User: The target is a thioredoxin family protein from an unclassified Microbulbifer: MEGGEQPAEMAYDWHRYDKALLTEALDNGRPVFIDYTAAWCITCQVNKKLVLDTPSVQALFKKNNVLLIRADWTRYNPEITQALQNLGRNSVPVYAWYPAGEKKPELLPPLLQESLIAALFSKHLTVNSEDG
The starting binder is a nanobody: QVQLQESGGGLVQAGGSLRLSCAASGTIYKLIVGGWYRQAPGKERELVAGIVSPRRTAYADSVKGRFTISRDNAKNTVYLQMNSLKPEDTAVYYCAVAVRLSPDSPEEPQYWGQGTQVTVSS

Structure prediction before any mutation:
Amino acid sequence: MEGGEQPAEMAYDWHRYDKALLTEALDNGRPVFIDYTAAWCITCQVNKKLVLDTPSVQALFKKNNVLLIRADWTRYNPEITQALQNLGRNSVPVYAWYPAGEKKPELLPPLLQESLIAALFSKHLTVNSEDG
Amino acid sequence: QVQLQESGGGLVQAGGSLRLSCAASGTIYKLIVGGWYRQAPGKERELVAGIVSPRRTAYADSVKGRFTISRDNAKNTVYLQMNSLKPEDTAVYYCAVAVRLSPDSPEEPQYWGQGTQVTVSS
């Protein structure tokens, strides 16, 4: 019975941008992936269709307990604008990856590939599985 | 600066085909992304098709399988092949591109065409 009303169902488990949710996740050491995007953004829609919103990538996110946030900047939401500015950015796409236990993001390239996403979890899994 | 010249619009019967072209000229380092948008009367402009490389394309669900976006980097031109046209495809079609003027250039469209009318009669 997959008839929920959450935006995450439509974009798999994607949450709307919520700074309190992000802060809570980072404080708990949970990995976070933020997709800063807009409906008018060509590269964003290509990355979404070919990489982020595919079953294989979504399975990787789910397996690794990643909090997924899709920050919709279509109408230049001021809170999202400020979040982008805090990253030194004034445009989309921006992909912010917070590995488990990190409060500073790694910014990914604007052109995504599944292998790039998989490498985040191989590195993440490898680090968690190896001696510190 | 960069100028865009759109062509290929017009009137066509349902089931027919059109090919839109969008040629970019001016100060161009590298054509990074291209897209076609459309706006029907009383509706918001929507992204129809986008291309970041020959195999990295995305389409609105309403045109998937019927439209094909492509790019000729040597000519700095983006194309939209529109097949099996329907009356609901009637709109003004806008080309948009992003060009890299430096390694730090934005990846999203900076330049827009003036639009070309596509009218599909039933």
Where do they meet?

Advisor: The site combines the target's helical I42, T43, Q45, V46, K49 and L50 with loop residues, chiefly A39 to C41 and P110 to L112. Numbering runs sequentially along each chain, without an antibody scheme. All structures and binding changes here are computed, not measured. Each trial is compared with the template, the best design so far.

User: The first trial pairs G34L in CDR1 with R56V in CDR2. G34 grazes the target's I42, while R56 lies against its L50 and hydrogen-bonds to its L112 backbone. Assess whether the pair damages binding.

Advisor: It does; predicted binding suffers badly, and no reliable pose emerges. Leucine may crowd the interface, and valine cannot make arginine's hydrogen bond, but their effects can't be separated.

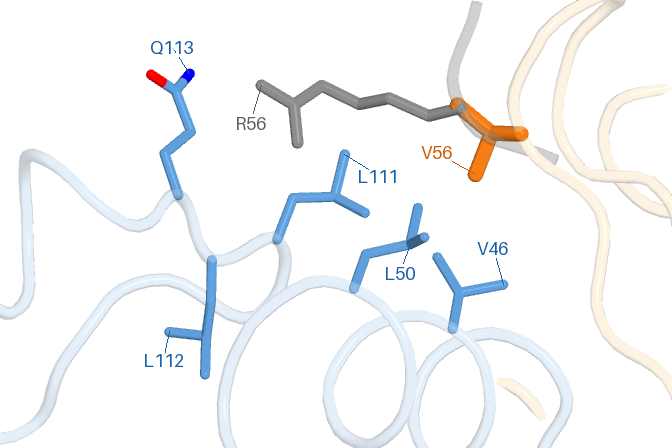
R56V near the target's L50, L111 and L112, with the old side chain gray, the new one orange and target residues blue. Dashes in these pictures mark polar contacts in a single prediction; the discussion ignores those that don't recur across predictions.

User: G35 in CDR1 just brushes the target's I42, and Y59 in CDR2 its K49. Do G35F and Y59W together do anything to binding?

Advisor: Yes, they weaken it greatly in the prediction, leaving no credible pose. A ring may not fit where glycine sat, though Y59W could also contribute.

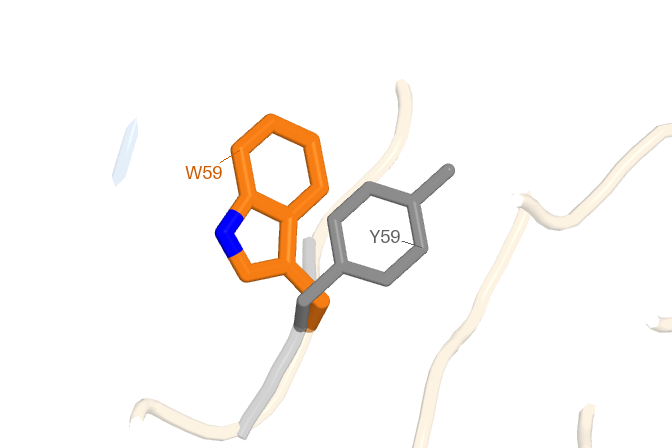
Y59W, with no target residue close enough to draw.

User: Hypothetically, would G35I alone, at that glycine beside the target's I42, make binding worse or better?

Advisor: Worse, as modelled. I35 packs against I42, but the binder shifts. Despite new contacts along the helix, its V33 leaves I42, and its Y37 loses both packing and a backbone hydrogen bond with the target's W40. The added bulk seems to displace the binder.

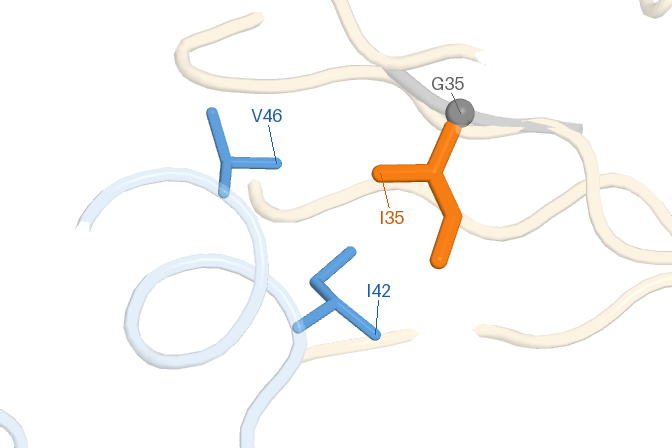
G35I beside the target's I42 and V46.

User: In CDR2, G50 lightly touches the target's I42 and V46, and I51 grazes I42. Assess whether G50R with I51Y damages binding.

Advisor: It does; predicted binding drops sharply, with no dependable pose. Arginine would put a long, charged chain against hydrophobic residues, though the larger tyrosine may share the blame.

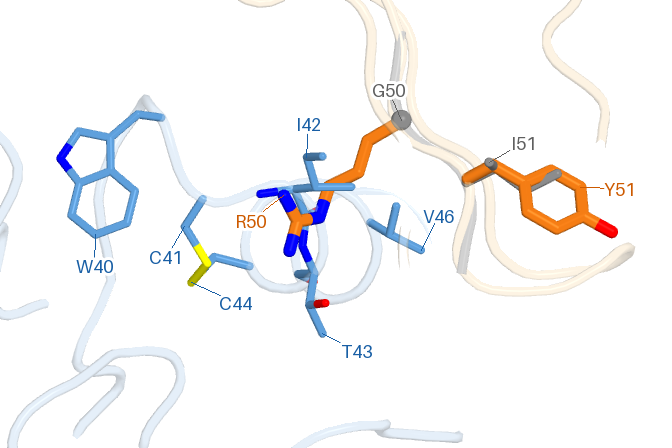
G50R and I51Y with the target's I42, T43 and V46.

User: Back at G34, on the fringe of the target's I42, does G34D do anything at all?

Advisor: Not really, it's computed as neutral. D34 still only grazes I42. Elsewhere, the binder gains contacts, including a salt bridge from its D104 to the target's R89, while its V52 loses the target's L111. Glycine appears dispensable here, but the template stays.

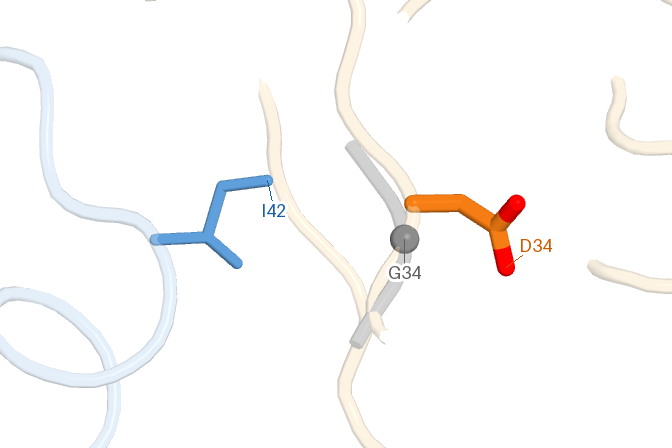
G34D beside the target's I42.

User: In CDR2, A58 rests on the target's V46 and K49, and Y59 skims K49. Would A58F with Y59A be worse or better?

Advisor: Better, by prediction, and both enter the template. F58 packs against the target's Q45 and V46, while A59 makes no lasting contact. The ring plausibly covers more of the helix, although removing the tyrosine may matter too.

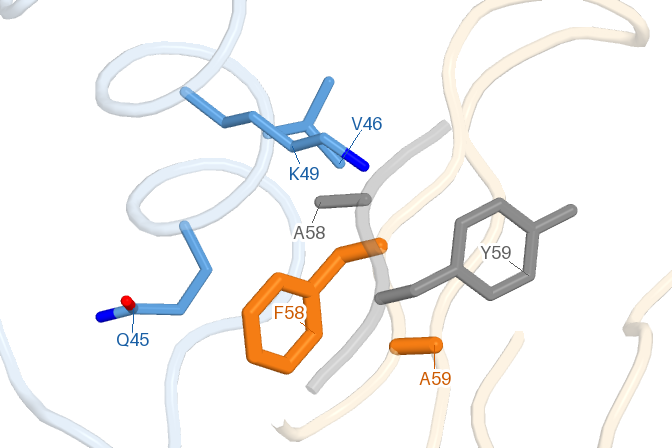
A58F and Y59A with the target's Q45, V46 and K49.

User: G35 still has only a glancing contact with the target's I42. Assess whether G35Y damages binding.

Advisor: It does; modelled binding suffers severely, and no convincing pose remains. With no second mutation involved, this suggests there is too little room for a ring.

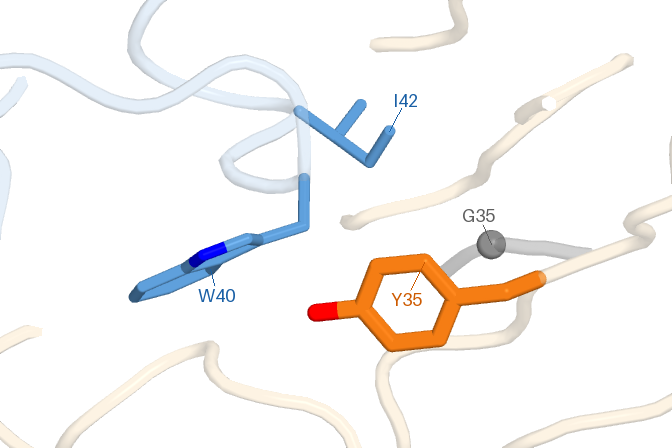
G35Y near the target's W40 and I42.

User: P106 in CDR3 has no stable contact with the target. Does P106E do anything?

Advisor: Yes, it strengthens predicted binding and is kept. E106 has no stable contact either, but the pose moves. The binder's V33 gains the target's T43 and V46, and F58 gains its L50, while L47, V52 and R56 each lose a packing contact. Removing proline may let the loop settle differently, an indirect effect.

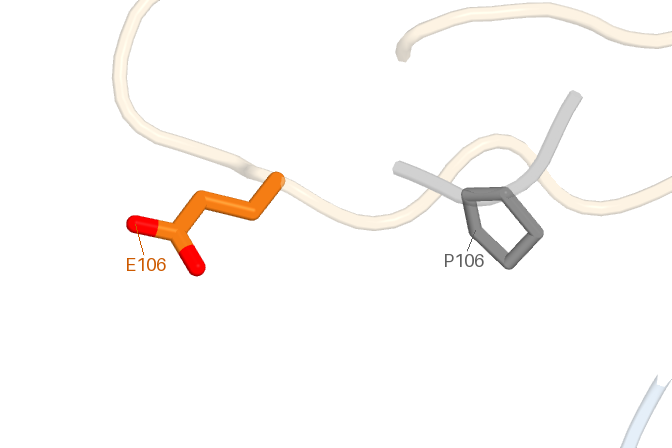
P106E, with no target residue near enough to show.

User: G50 now grazes the target's V46, and E108 in CDR3 lies on its P110. Would G50S with E108W make binding worse or better?

Advisor: Neither, in the prediction, so the template stands. S50 packs on the target's I42 and W108 spans its P110 and L111, but the binder's F58 loses the target's V46 and L50. Gains and losses may cancel.

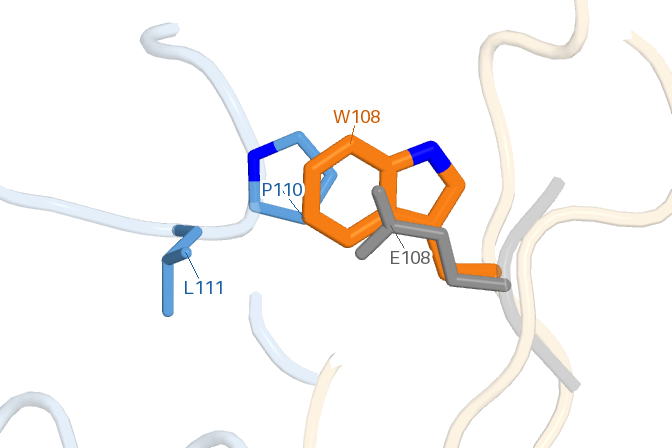
E108W with the target's P110 and L111.

User: R55 in CDR2 makes no lasting target contact, and E108 rests on the target's P110. Assess whether R55E with E108L damages binding.

Advisor: It doesn't; predicted binding improves, and both carry forward. E55 remains out of contact, while L108 packs on P110. Leucine probably suits that nonpolar ring better than glutamate does, though the charge reversal at 55 could also help.

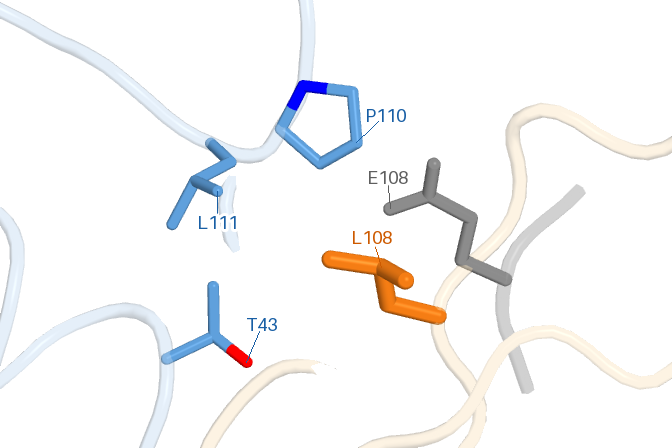
E108L with the target's T43, P110 and L111.

User: On this template, does G35W do anything at the glycine bordering the target's I42?

Advisor: Yes, it weakens computed binding drastically, and no trustworthy pose is found. Every larger residue tried here has fared worse, which points to a tight space.

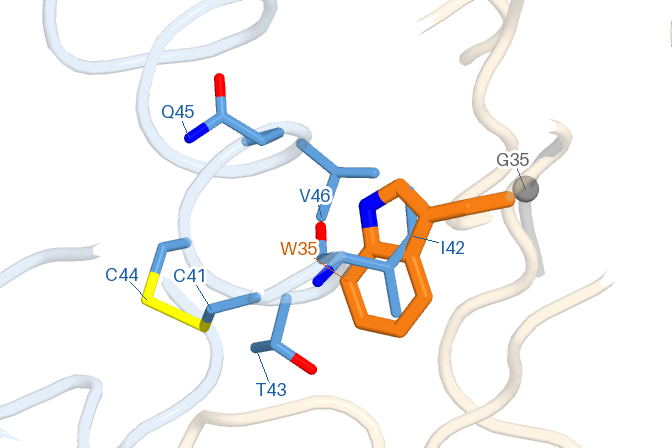
G35W near the target's I42, T43 and V46.

User: G50 skims the target's I42 and V46, and R56 hydrogen-bonds to its L112 backbone. Would G50N with R56Y be worse or better?

Advisor: Far worse, as predicted, with no reliable pose. Asparagine may be too large for a spot that accepted serine, or tyrosine may forfeit the hydrogen bond. The pair doesn't reveal which.

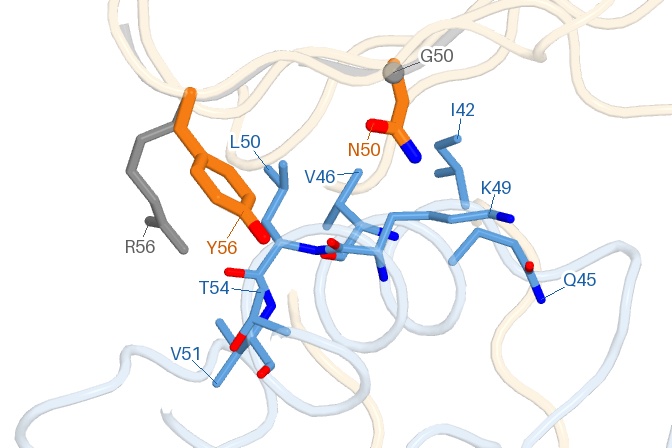
G50N and R56Y with the target's I42, V46, K49 and L50.

User: In CDR3, A98 brushes the target's I42 and T43, and L108 sits on its P110. Assess whether A98W with L108N damages binding.

Advisor: It doesn't; predicted binding is stable, and the template is unchanged. N108 loses contact, but W98 packs on the target's T43 and P110, perhaps taking over the leucine's job.

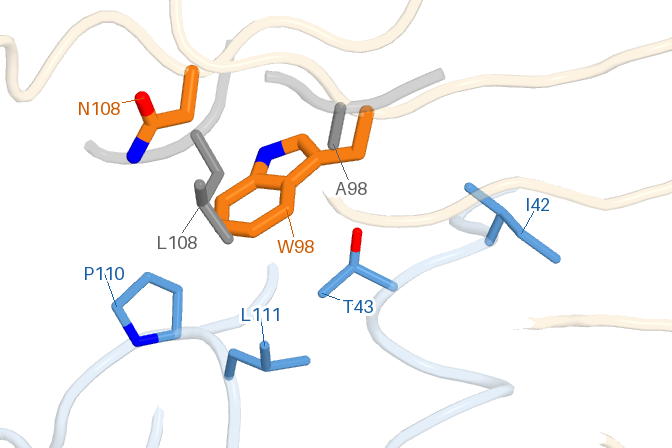
A98W and L108N with the target's I42, T43, P110 and L111.

User: V52 in CDR2 contacts the target's V46 and L111, and F58 covers its Q45, V46, K49 and L50. Do V52A and F58A together do anything?

Advisor: Not really, they're modelled as neutral and aren't kept. A52 only grazes its two partners, and A58 retains K49 and L50. The contacts don't explain why losing so much packing costs so little, which cautions against crediting F58 for the earlier gain.

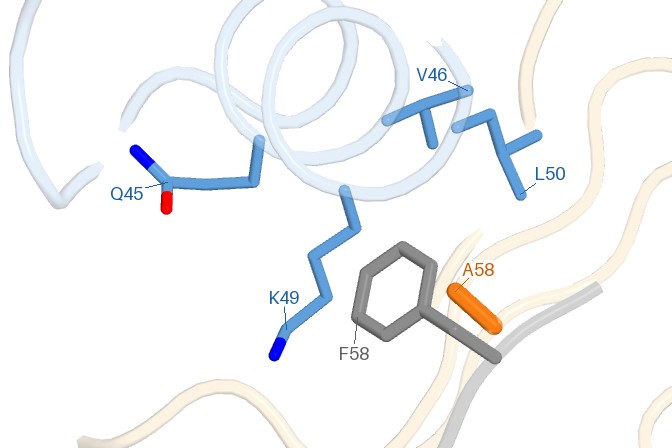
F58A with the target's Q45, V46, K49 and L50.

User: V33 in CDR1 nestles against the target's I42, T43 and V46, while E106 just reaches its P110. Would V33H with E106N be worse or better?

Advisor: Much worse, by prediction. H33 keeps only I42, N106 has no lasting contact, and the pose shifts. The binder's Y37 switches its hydrogen bond from the target's A39 to W40, and F58 loses the target's L50. A larger, polar histidine probably fits valine's niche poorly, but E106N may contribute.

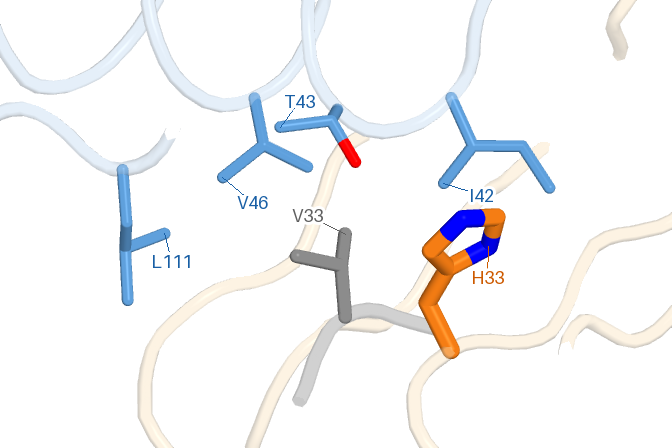
V33H with the target's I42, T43, V46 and L111.

User: Assess whether L108T, replacing the leucine on the target's P110, damages binding.

Advisor: It does; predicted binding suffers. T108 still touches P110, and the binder's I32 gains the target's L111. Threonine is shorter and more polar, so it likely covers the proline less well.

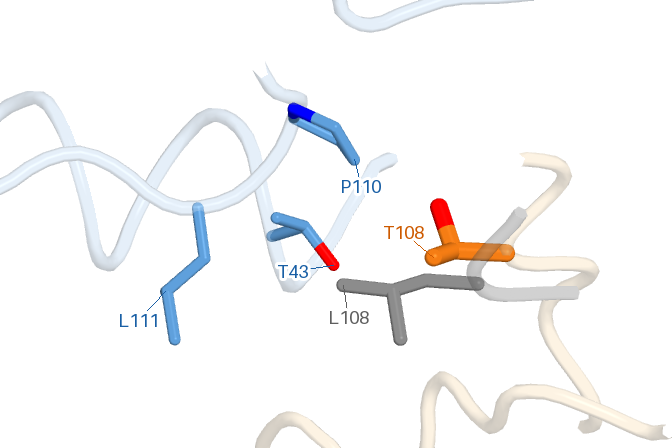
L108T with the target's T43, P110 and L111.

User: I32 in CDR1 grazes the target's L111, and L108 lies on its P110. Does I32L with L108E do anything?

Advisor: Yes, it weakens modelled binding. L32 loses contact and E108 stays on P110, while the binder's Y37, V52 and F58 lose packing on the target's W40, V46 and Q45, respectively. This fits a preference for nonpolar cover on P110, though I32L clouds the comparison.

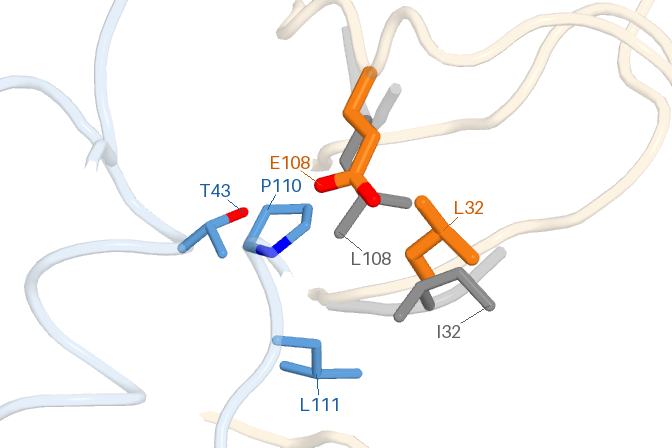
I32L and L108E with the target's T43, P110 and L111.

User: E106 has only a faint contact with the target's P110. Would E106Y be worse or better?

Advisor: Neither better nor worse in the prediction, so E106 stays. Y106 touches P110 just as faintly. The earlier gain therefore seems to owe more to removing proline than to adding charge.

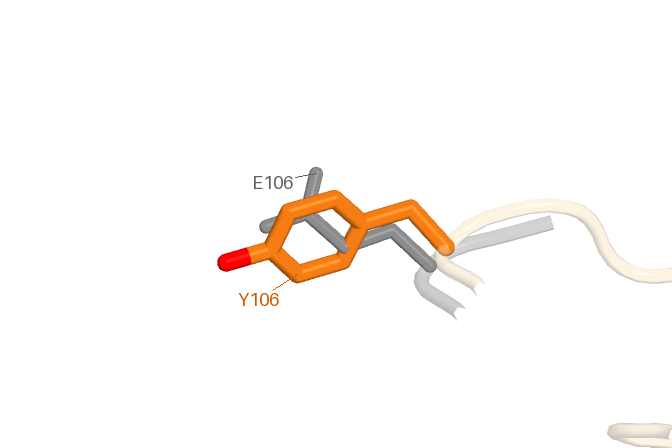
E106Y, with no target residue within drawing range.

User: Which design is best overall?

Advisor: The template carrying R55E, A58F, Y59A, P106E and E108L is predicted to bind far better than the start, with a confidently modelled interface: QVQLQESGGGLVQAGGSLRLSCAASGTIYKLIVGGWYRQAPGKERELVAGIVSPERTFAADSVKGRFTISRDNAKNTVYLQMNSLKPEDTAVYYCAVAVRLSPDSEELPQYWGQGTQVTVSS

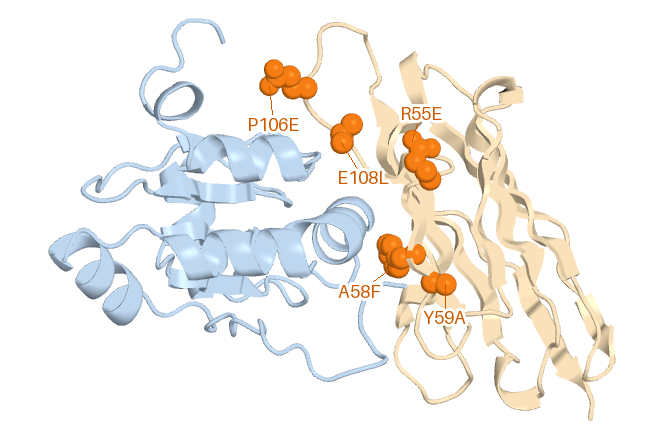
The final complex, with the target pale blue, the binder pale orange and changed side chains as orange spheres.

User: What does this target want from a binder?

Advisor: The predictions favor close, largely hydrophobic packing around the target's W40, I42 and V46. The binder's small, nonpolar V33 fits against I42, T43 and V46, A96 meets I42, and the aromatic Y37 and W112 cover W40. Hydrogen bonds run to the target's backbone, from Y37 to A39, Q110 to W40 and I42, and R56 to L112. R56 looks worth keeping, although it is only ever replaced alongside another mutation.

The binder's L47, V52 and F58 line the target's helix, though 52 and 58 together tolerate alanine. The target's P110 appears to prefer nonpolar cover, from leucine at binder position 108 or possibly tryptophan at 98. At 106, glutamate and tyrosine do about equally well, and glutamate beats proline.

Above all, the predictions favor keeping glycine at binder position 35. With less certainty, they argue against anything larger than serine at 50, histidine at 33, and a polar residue at 108 unless something else covers the target's P110.